Biochemist: The target is large ribosomal subunit protein eL8 from Methanothermobacter thermautotrophicus: MAKAIYVKFDVPKELADKAAEALEIARETGKVSKGTNEVTKAVERGVAQLVLIAEDVEPAEIVAHLPLLAEEKEIPYIYIPTKDELGAAAGLNVGTASSAIVEAGDAEDLIKEIIEKVEELKK

The starting nanobody is: QVQLVESGGGVVQPGRSLRLSCAASGFTFSSYRMGWYRQAPGKQRELVASITSRGYYTNYADSVKGRFTISRDNSKNTMYLQMNSLKPEDTAVYYCATGEFRSDPKSAYWGQGTQVTVSS

In silico complex, binder last:
Amino acid sequence: MAKAIYVKFDVPKELADKAAEALEIARETGKVSKGTNEVTKAVERGVAQLVLIAEDVEPAEIVAHLPLLAEEKEIPYIYIPTKDELGAAAGLNVGTASSAIVEAGDAEDLIKEIIEKVEELKK
Amino acid sequence: QVQLVESGGGVVQPGRSLRLSCAASGFTFSSYRMGWYRQAPGKQRELVASITSRGYYTNYADSVKGRFTISRDNSKNTMYLQMNSLKPEDTAVYYCATGEFRSDPKSAYWGQGTQVTVSS
Repeated sequence: MAKAIYVKFDVPKELADKAAEALEIARETGKVSKGTNEVTKAVERGVAQLVLIAEDVEPAEIVAHLPLLAEEKEIPYIYIPTKDELGAAAGLNVGTASSAIVEAGDAEDLIKEIIEKVEELKK
Repeated sequence: QVQLVESGGGVVQPGRSLRLSCAASGFTFSSYRMGWYRQAPGKQRELVASITSRGYYTNYADSVKGRFTISRDNSKNTMYLQMNSLKPEDTAVYYCATGEFRSDPKSAYWGQGTQVTVSS
């Protein structure tokens, strides 16, 4: 399957699942942003610790700016296979194109592990 | 209606094992972090173990690390607690609960509990 143009690196399923679980924990014990508008603001303000982006967003323009903005702000980002999976991890009834962890809560160590693995995937 | 039903408790001698089960219904089990709590007479309820929705991350109370193992089977809507090398201090009522209990305990759902008694 062809990947969307904004998907800059391949994420193994296990790592994507761990990222979804880190969001789940942070949603319950910390603070998260839900939806691309709120995620964009969190990244611009430099308060996001990890950005999660769905790989199946159409049109791609909805999230295409996020990898570039996150790279500019030196904020880690990772891909989740679908909007539905990301929405569920964020605690929503519907899919979402992106989410961000702002305050880790109990997920602090898990987020560090995920960030390290993402850095390995990017080089 | 959310329902959490614990089973598998009993009376056992020290050093023996028990396996608790928590059958869940009335909600999307695979979307929630789950946990086991216990309460001994005269003591406050304490977290024993927790497990994330897909099972990748677990957490254990220090008093049970290395002896207890939490697991889940999302295809059966069931969570488990394998309790090995049981000690008298493990005697308590064990409860299963959903993962939202830390931020608002009233929003979490609890089972009715299953008694575990460890005695000579």

Where do they meet?

Structural biologist: On a largely helical, acidic patch around target E21, E24, I25 and E28, numbering each chain sequentially. All structures and outcomes here are computed predictions, not measurements.

Biochemist: After the binder swap T52→K, does binding go down?

Structural biologist: Probably, the prediction says, so the start remains the current lead. This CDR2 threonine hydrogen-bonds to target E21 and touches I25. Lysine complements the patch's charge, yet gives no reliable placement.

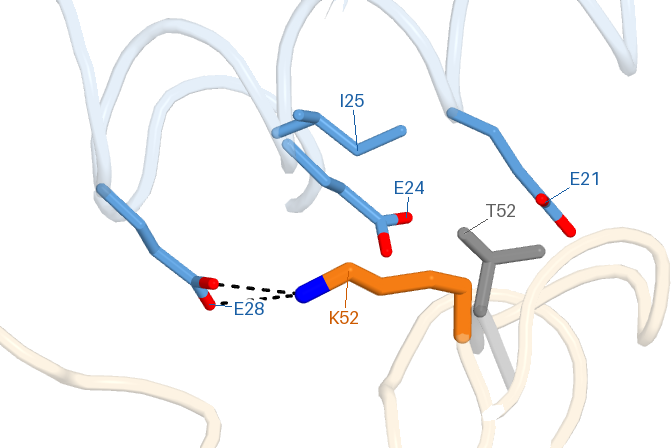
T52→K, old side chain gray and new orange, with target E21, E24, I25 and E28 in blue. In every panel, a dashed line is a polar contact in that particular model; the text goes by what most predictions agree on, which may be fewer bonds.

Biochemist: Does S31→Y/S53→Y/G55→Y weaken or strengthen the association?

Structural biologist: It greatly weakens predicted binding, leaving the docking uncertain. Binder S31 only grazes target E24, but S53 hydrogen-bonds to it, and G55's backbone to target E21. Bulky rings may crowd this CDR2 turn.

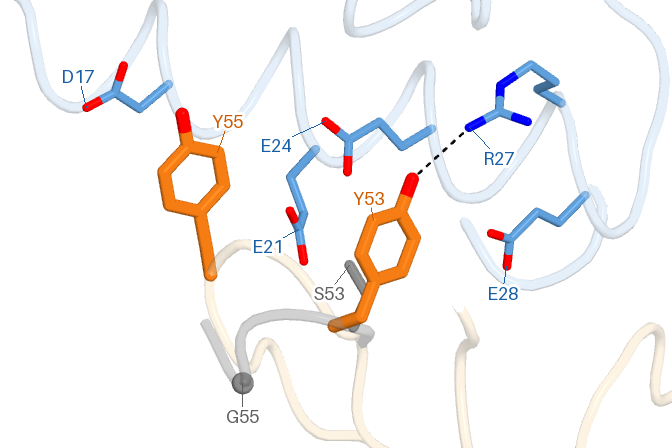
S53→Y/G55→Y, overlaid near target E21 and E24.

Biochemist: Say we introduce T52→L/Y57→P/R102→L. Gain, loss or no real change?

Structural biologist: A large predicted loss, with no convincing complex. Leucine cannot reproduce threonine's hydrogen bond, and proline lacks the backbone NH that binder Y57 presumably offers target E21. The individual effects aren't separated.

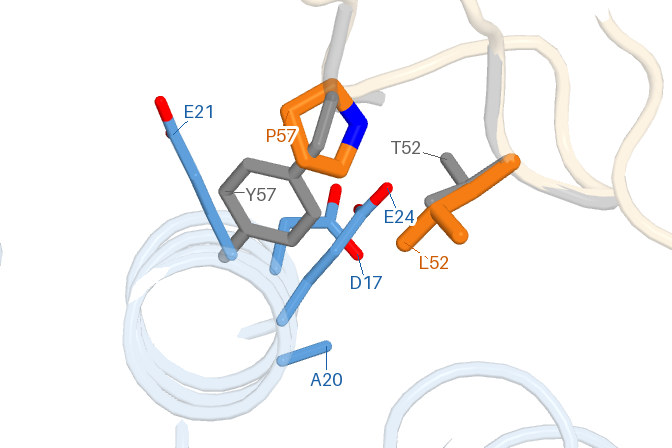
T52→L/Y57→P, overlaid near target E21 and E24.

Biochemist: Does binding fall with R33→I?

Structural biologist: Yes, predicted binding falls, and the orientation becomes unclear. Isoleucine cannot form this CDR1 arginine's salt bridge to target E28, a plausible cause.

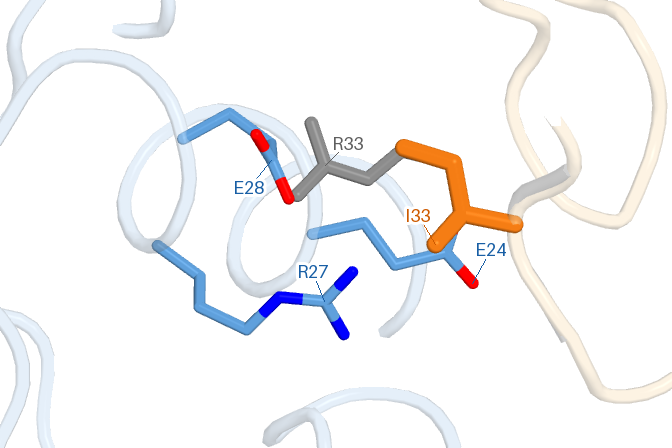
R33→I, overlaid near target E24, R27 and E28.

Biochemist: Does R102→L alone weaken or strengthen it?

Structural biologist: Neither, as modelled, so it isn't kept. This CDR3 position trades contact with target T29 for E28, apparently an even exchange.

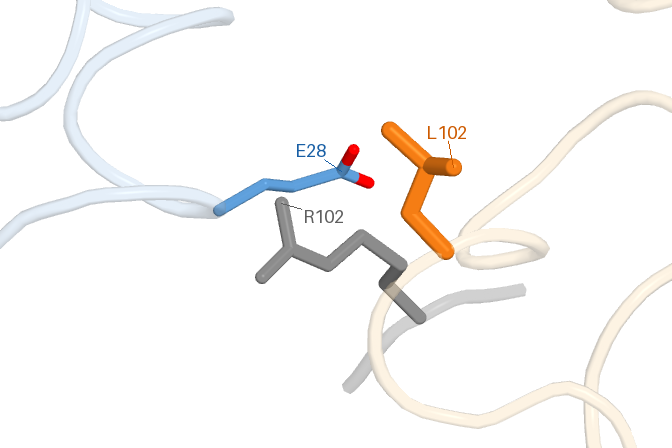
R102→L, overlaid near target E28.

Biochemist: Suppose we make T52→H/Y56→R. Gain, loss or little change?

Structural biologist: A large computed loss, without a dependable pose. Binder Y56 lies against target E14, D17, K18 and E21. Arginine may replace that broad ring poorly, or histidine may disturb the bonding to E21.

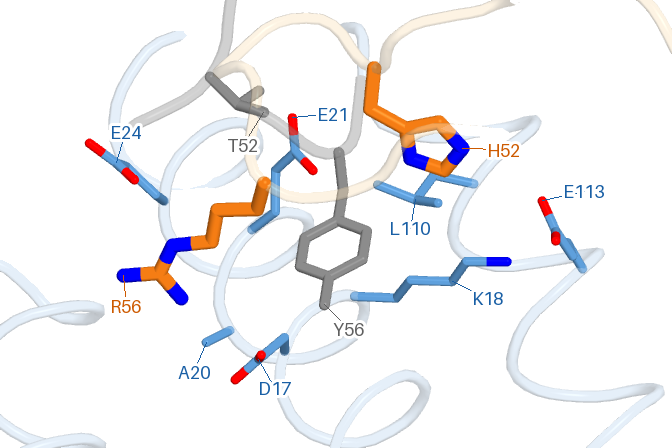
T52→H/Y56→R near target D17, K18 and E21.

Biochemist: After S53→H/Y56→K, does binding drop?

Structural biologist: Yes, sharply in the prediction, and no clear arrangement emerges. The hydroxyl bonding target E24 and the ring covering K18 both go. Added positive charge seems no substitute.

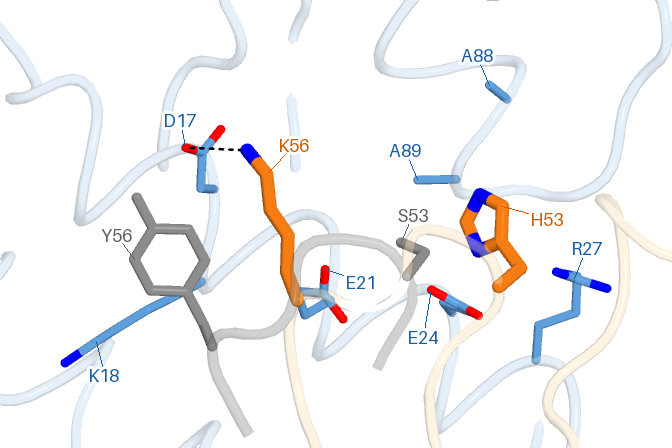
S53→H/Y56→K near target K18, E21 and E24.

Biochemist: Does R33→A/T52→Y/E100→D loosen or tighten the association?

Structural biologist: It greatly tightens predicted binding and becomes the current lead. Binder Y52 spreads across target E21, E24 and I25 and hydrogen-bonds to E28, whose salt bridge to binder R33 is gone. Small A33 may make room for the ring. In CDR3, the shorter D100 gives up a salt bridge to target R27 but escapes E28's like charge. No single swap can claim the credit.

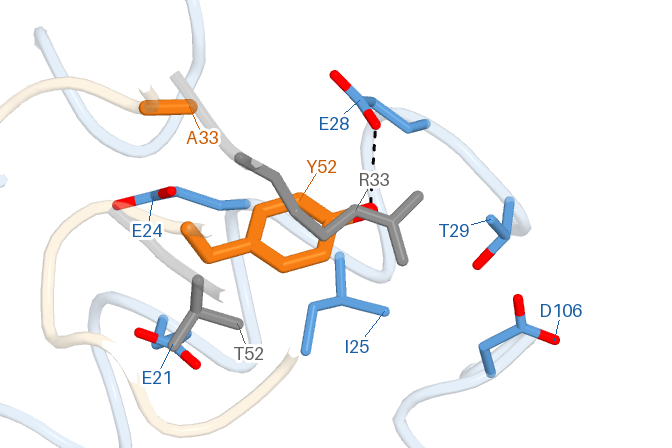
R33→A/T52→Y near target E21, E24, I25 and E28.

Biochemist: Say the next step adds S31→H/Y57→G. Gain, loss or neither?

Structural biologist: A slight predicted gain, and both carry forward. Binder S31 merely brushes target A88, whereas H31 rests against E85. Binder G57 retains the backbone bond to target E21 but loses the packing against I25 and L110.

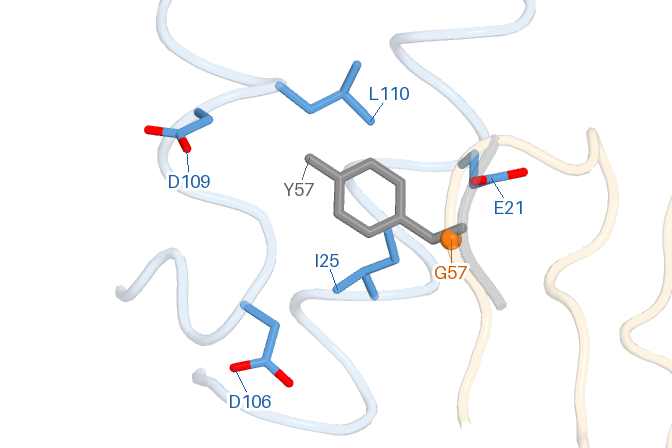
Y57→G near target E21, I25 and L110.

Biochemist: With the reversions A33→R/Y52→T/G57→Y, does binding decline?

Structural biologist: Yes, modelled binding declines steeply. Binder R33 regains its bridge to target E28 but approaches the like-charged R27. Binder Y57 recovers its packing, while T52 reaches only target E21. Losing the broad ring at 52 may outweigh the recovered contacts.

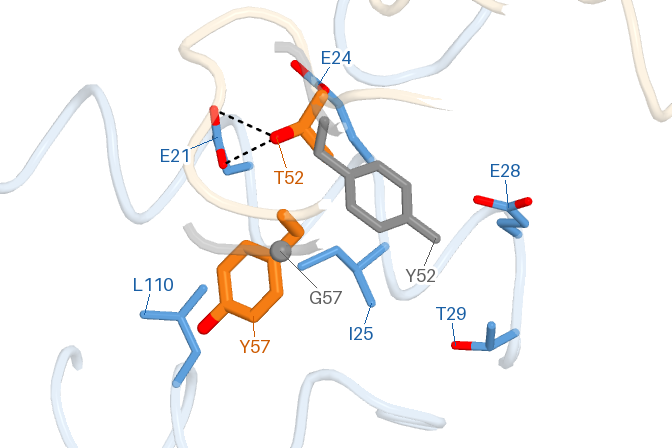
Y52→T/G57→Y near target E21, I25, E28 and L110.

Biochemist: Does G57→Y alone weaken or strengthen the current lead?

Structural biologist: It strengthens predicted binding and is kept. The ring again covers target I25 and L110, nonpolar side chains amid the acids, and the backbone bond to E21 stays. That suggests H31 drives the earlier slight gain, and the reversions at 33 and 52 the last step's loss.

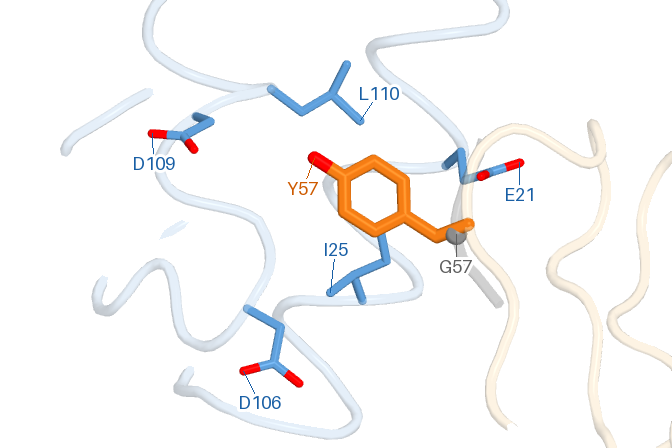
G57→Y near target E21, I25 and L110.

Biochemist: Imagine H31→I/R54→S/R102→L. Gain, loss or no change?

Structural biologist: A large expected loss, with no trustworthy docking. Binder R54 forms salt bridges with target D17, E24 and E85, which serine cannot. That is a likely cost, though replacing H31 may contribute.

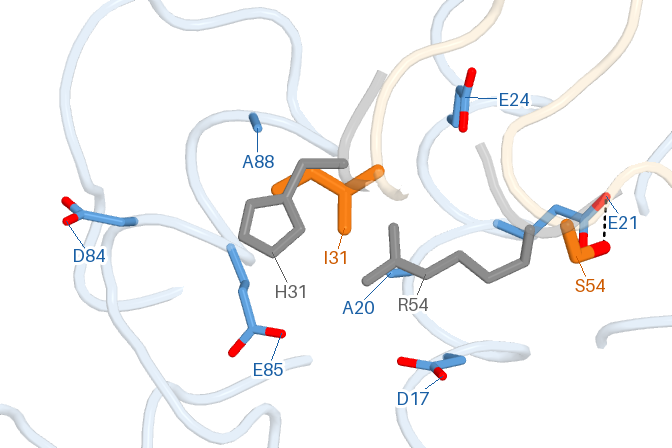
H31→I/R54→S near target D17, E24 and E85.

Biochemist: After H31→I/R102→K/S107→N, does binding go down?

Structural biologist: Yes, far down in the prediction. Binder I31 touches target E85 and A88, K102 gains a bridge to target D106, and position 107 makes no lasting contact either way. Binder R54 stops packing against target E85 and D100 nears target E28, but the contacts hardly explain so large a drop.

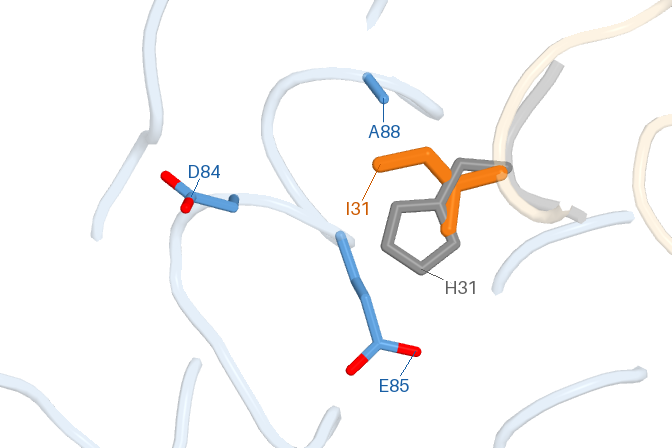
H31→I near target D84, E85 and A88.

Biochemist: Does just H31→I/R102→K weaken or strengthen binding?

Structural biologist: It greatly weakens computed binding, so the loss doesn't require S107→N. Binder K102 hydrogen-bonds to target E28's backbone, but R54 again loses packing against target E85, and Y56 against target D17 and K18. Nonpolar I31 may suit the target's D84 and E85 poorly, though neither swap is isolated.

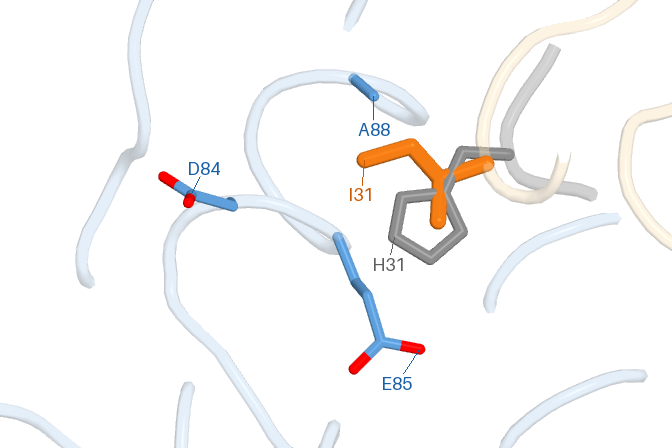
H31→I beside target D84, E85 and A88.

Biochemist: Say we make S53→R. Gain, loss or neither?

Structural biologist: A large predicted loss, with no settled placement. Serine holds target E24 through both backbone and hydroxyl. Arginine is probably too big, consistent with the steps containing tyrosine or histidine here.

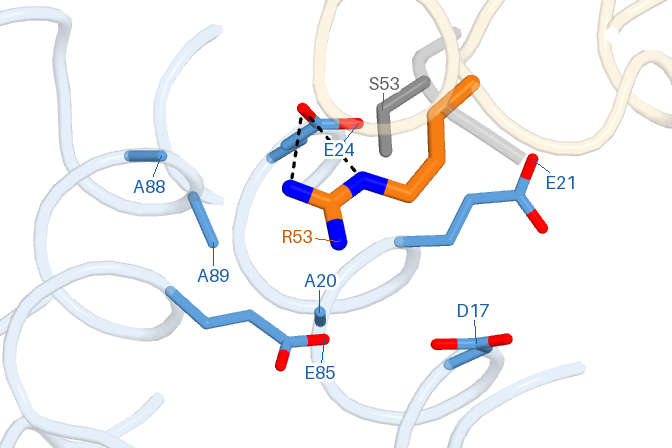
S53→R near target A20, E21 and E24.

Biochemist: Which design comes out best?

Structural biologist: The one carrying S31→H/R33→A/T52→Y/E100→D, predicted to bind far better than the start, with a confidently modelled interface: QVQLVESGGGVVQPGRSLRLSCAASGFTFSHYAMGWYRQAPGKQRELVASIYSRGYYTNYADSVKGRFTISRDNSKNTMYLQMNSLKPEDTAVYYCATGDFRSDPKSAYWGQGTQVTVSS

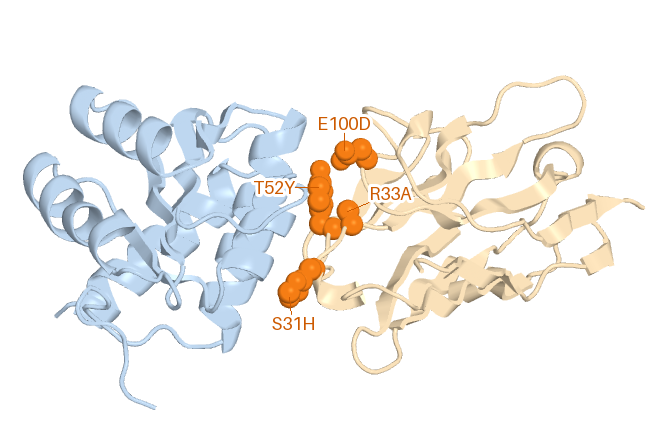
The final complex, target pale blue and binder pale orange, with side chains differing from the start as orange spheres.

Biochemist: What does this target want from a binder?

Structural biologist: The predictions favor an interface carried by CDR2. Binder backbone from 54 to 57 hydrogen-bonds to target E21, small polar S53 holds target E24, and R54 pairs with the surrounding acids. Tyrosines supply the packing: Y52 over target I25 with a bond to E28, Y56 along target D17 and K18, and Y57 over target I25 and L110. In CDR1, they favor histidine at 31 and, alongside Y52, alanine at 33. They argue against bulk at 53, stripping those rings, and adding positive charge at the expense of fit simply because the site is acidic.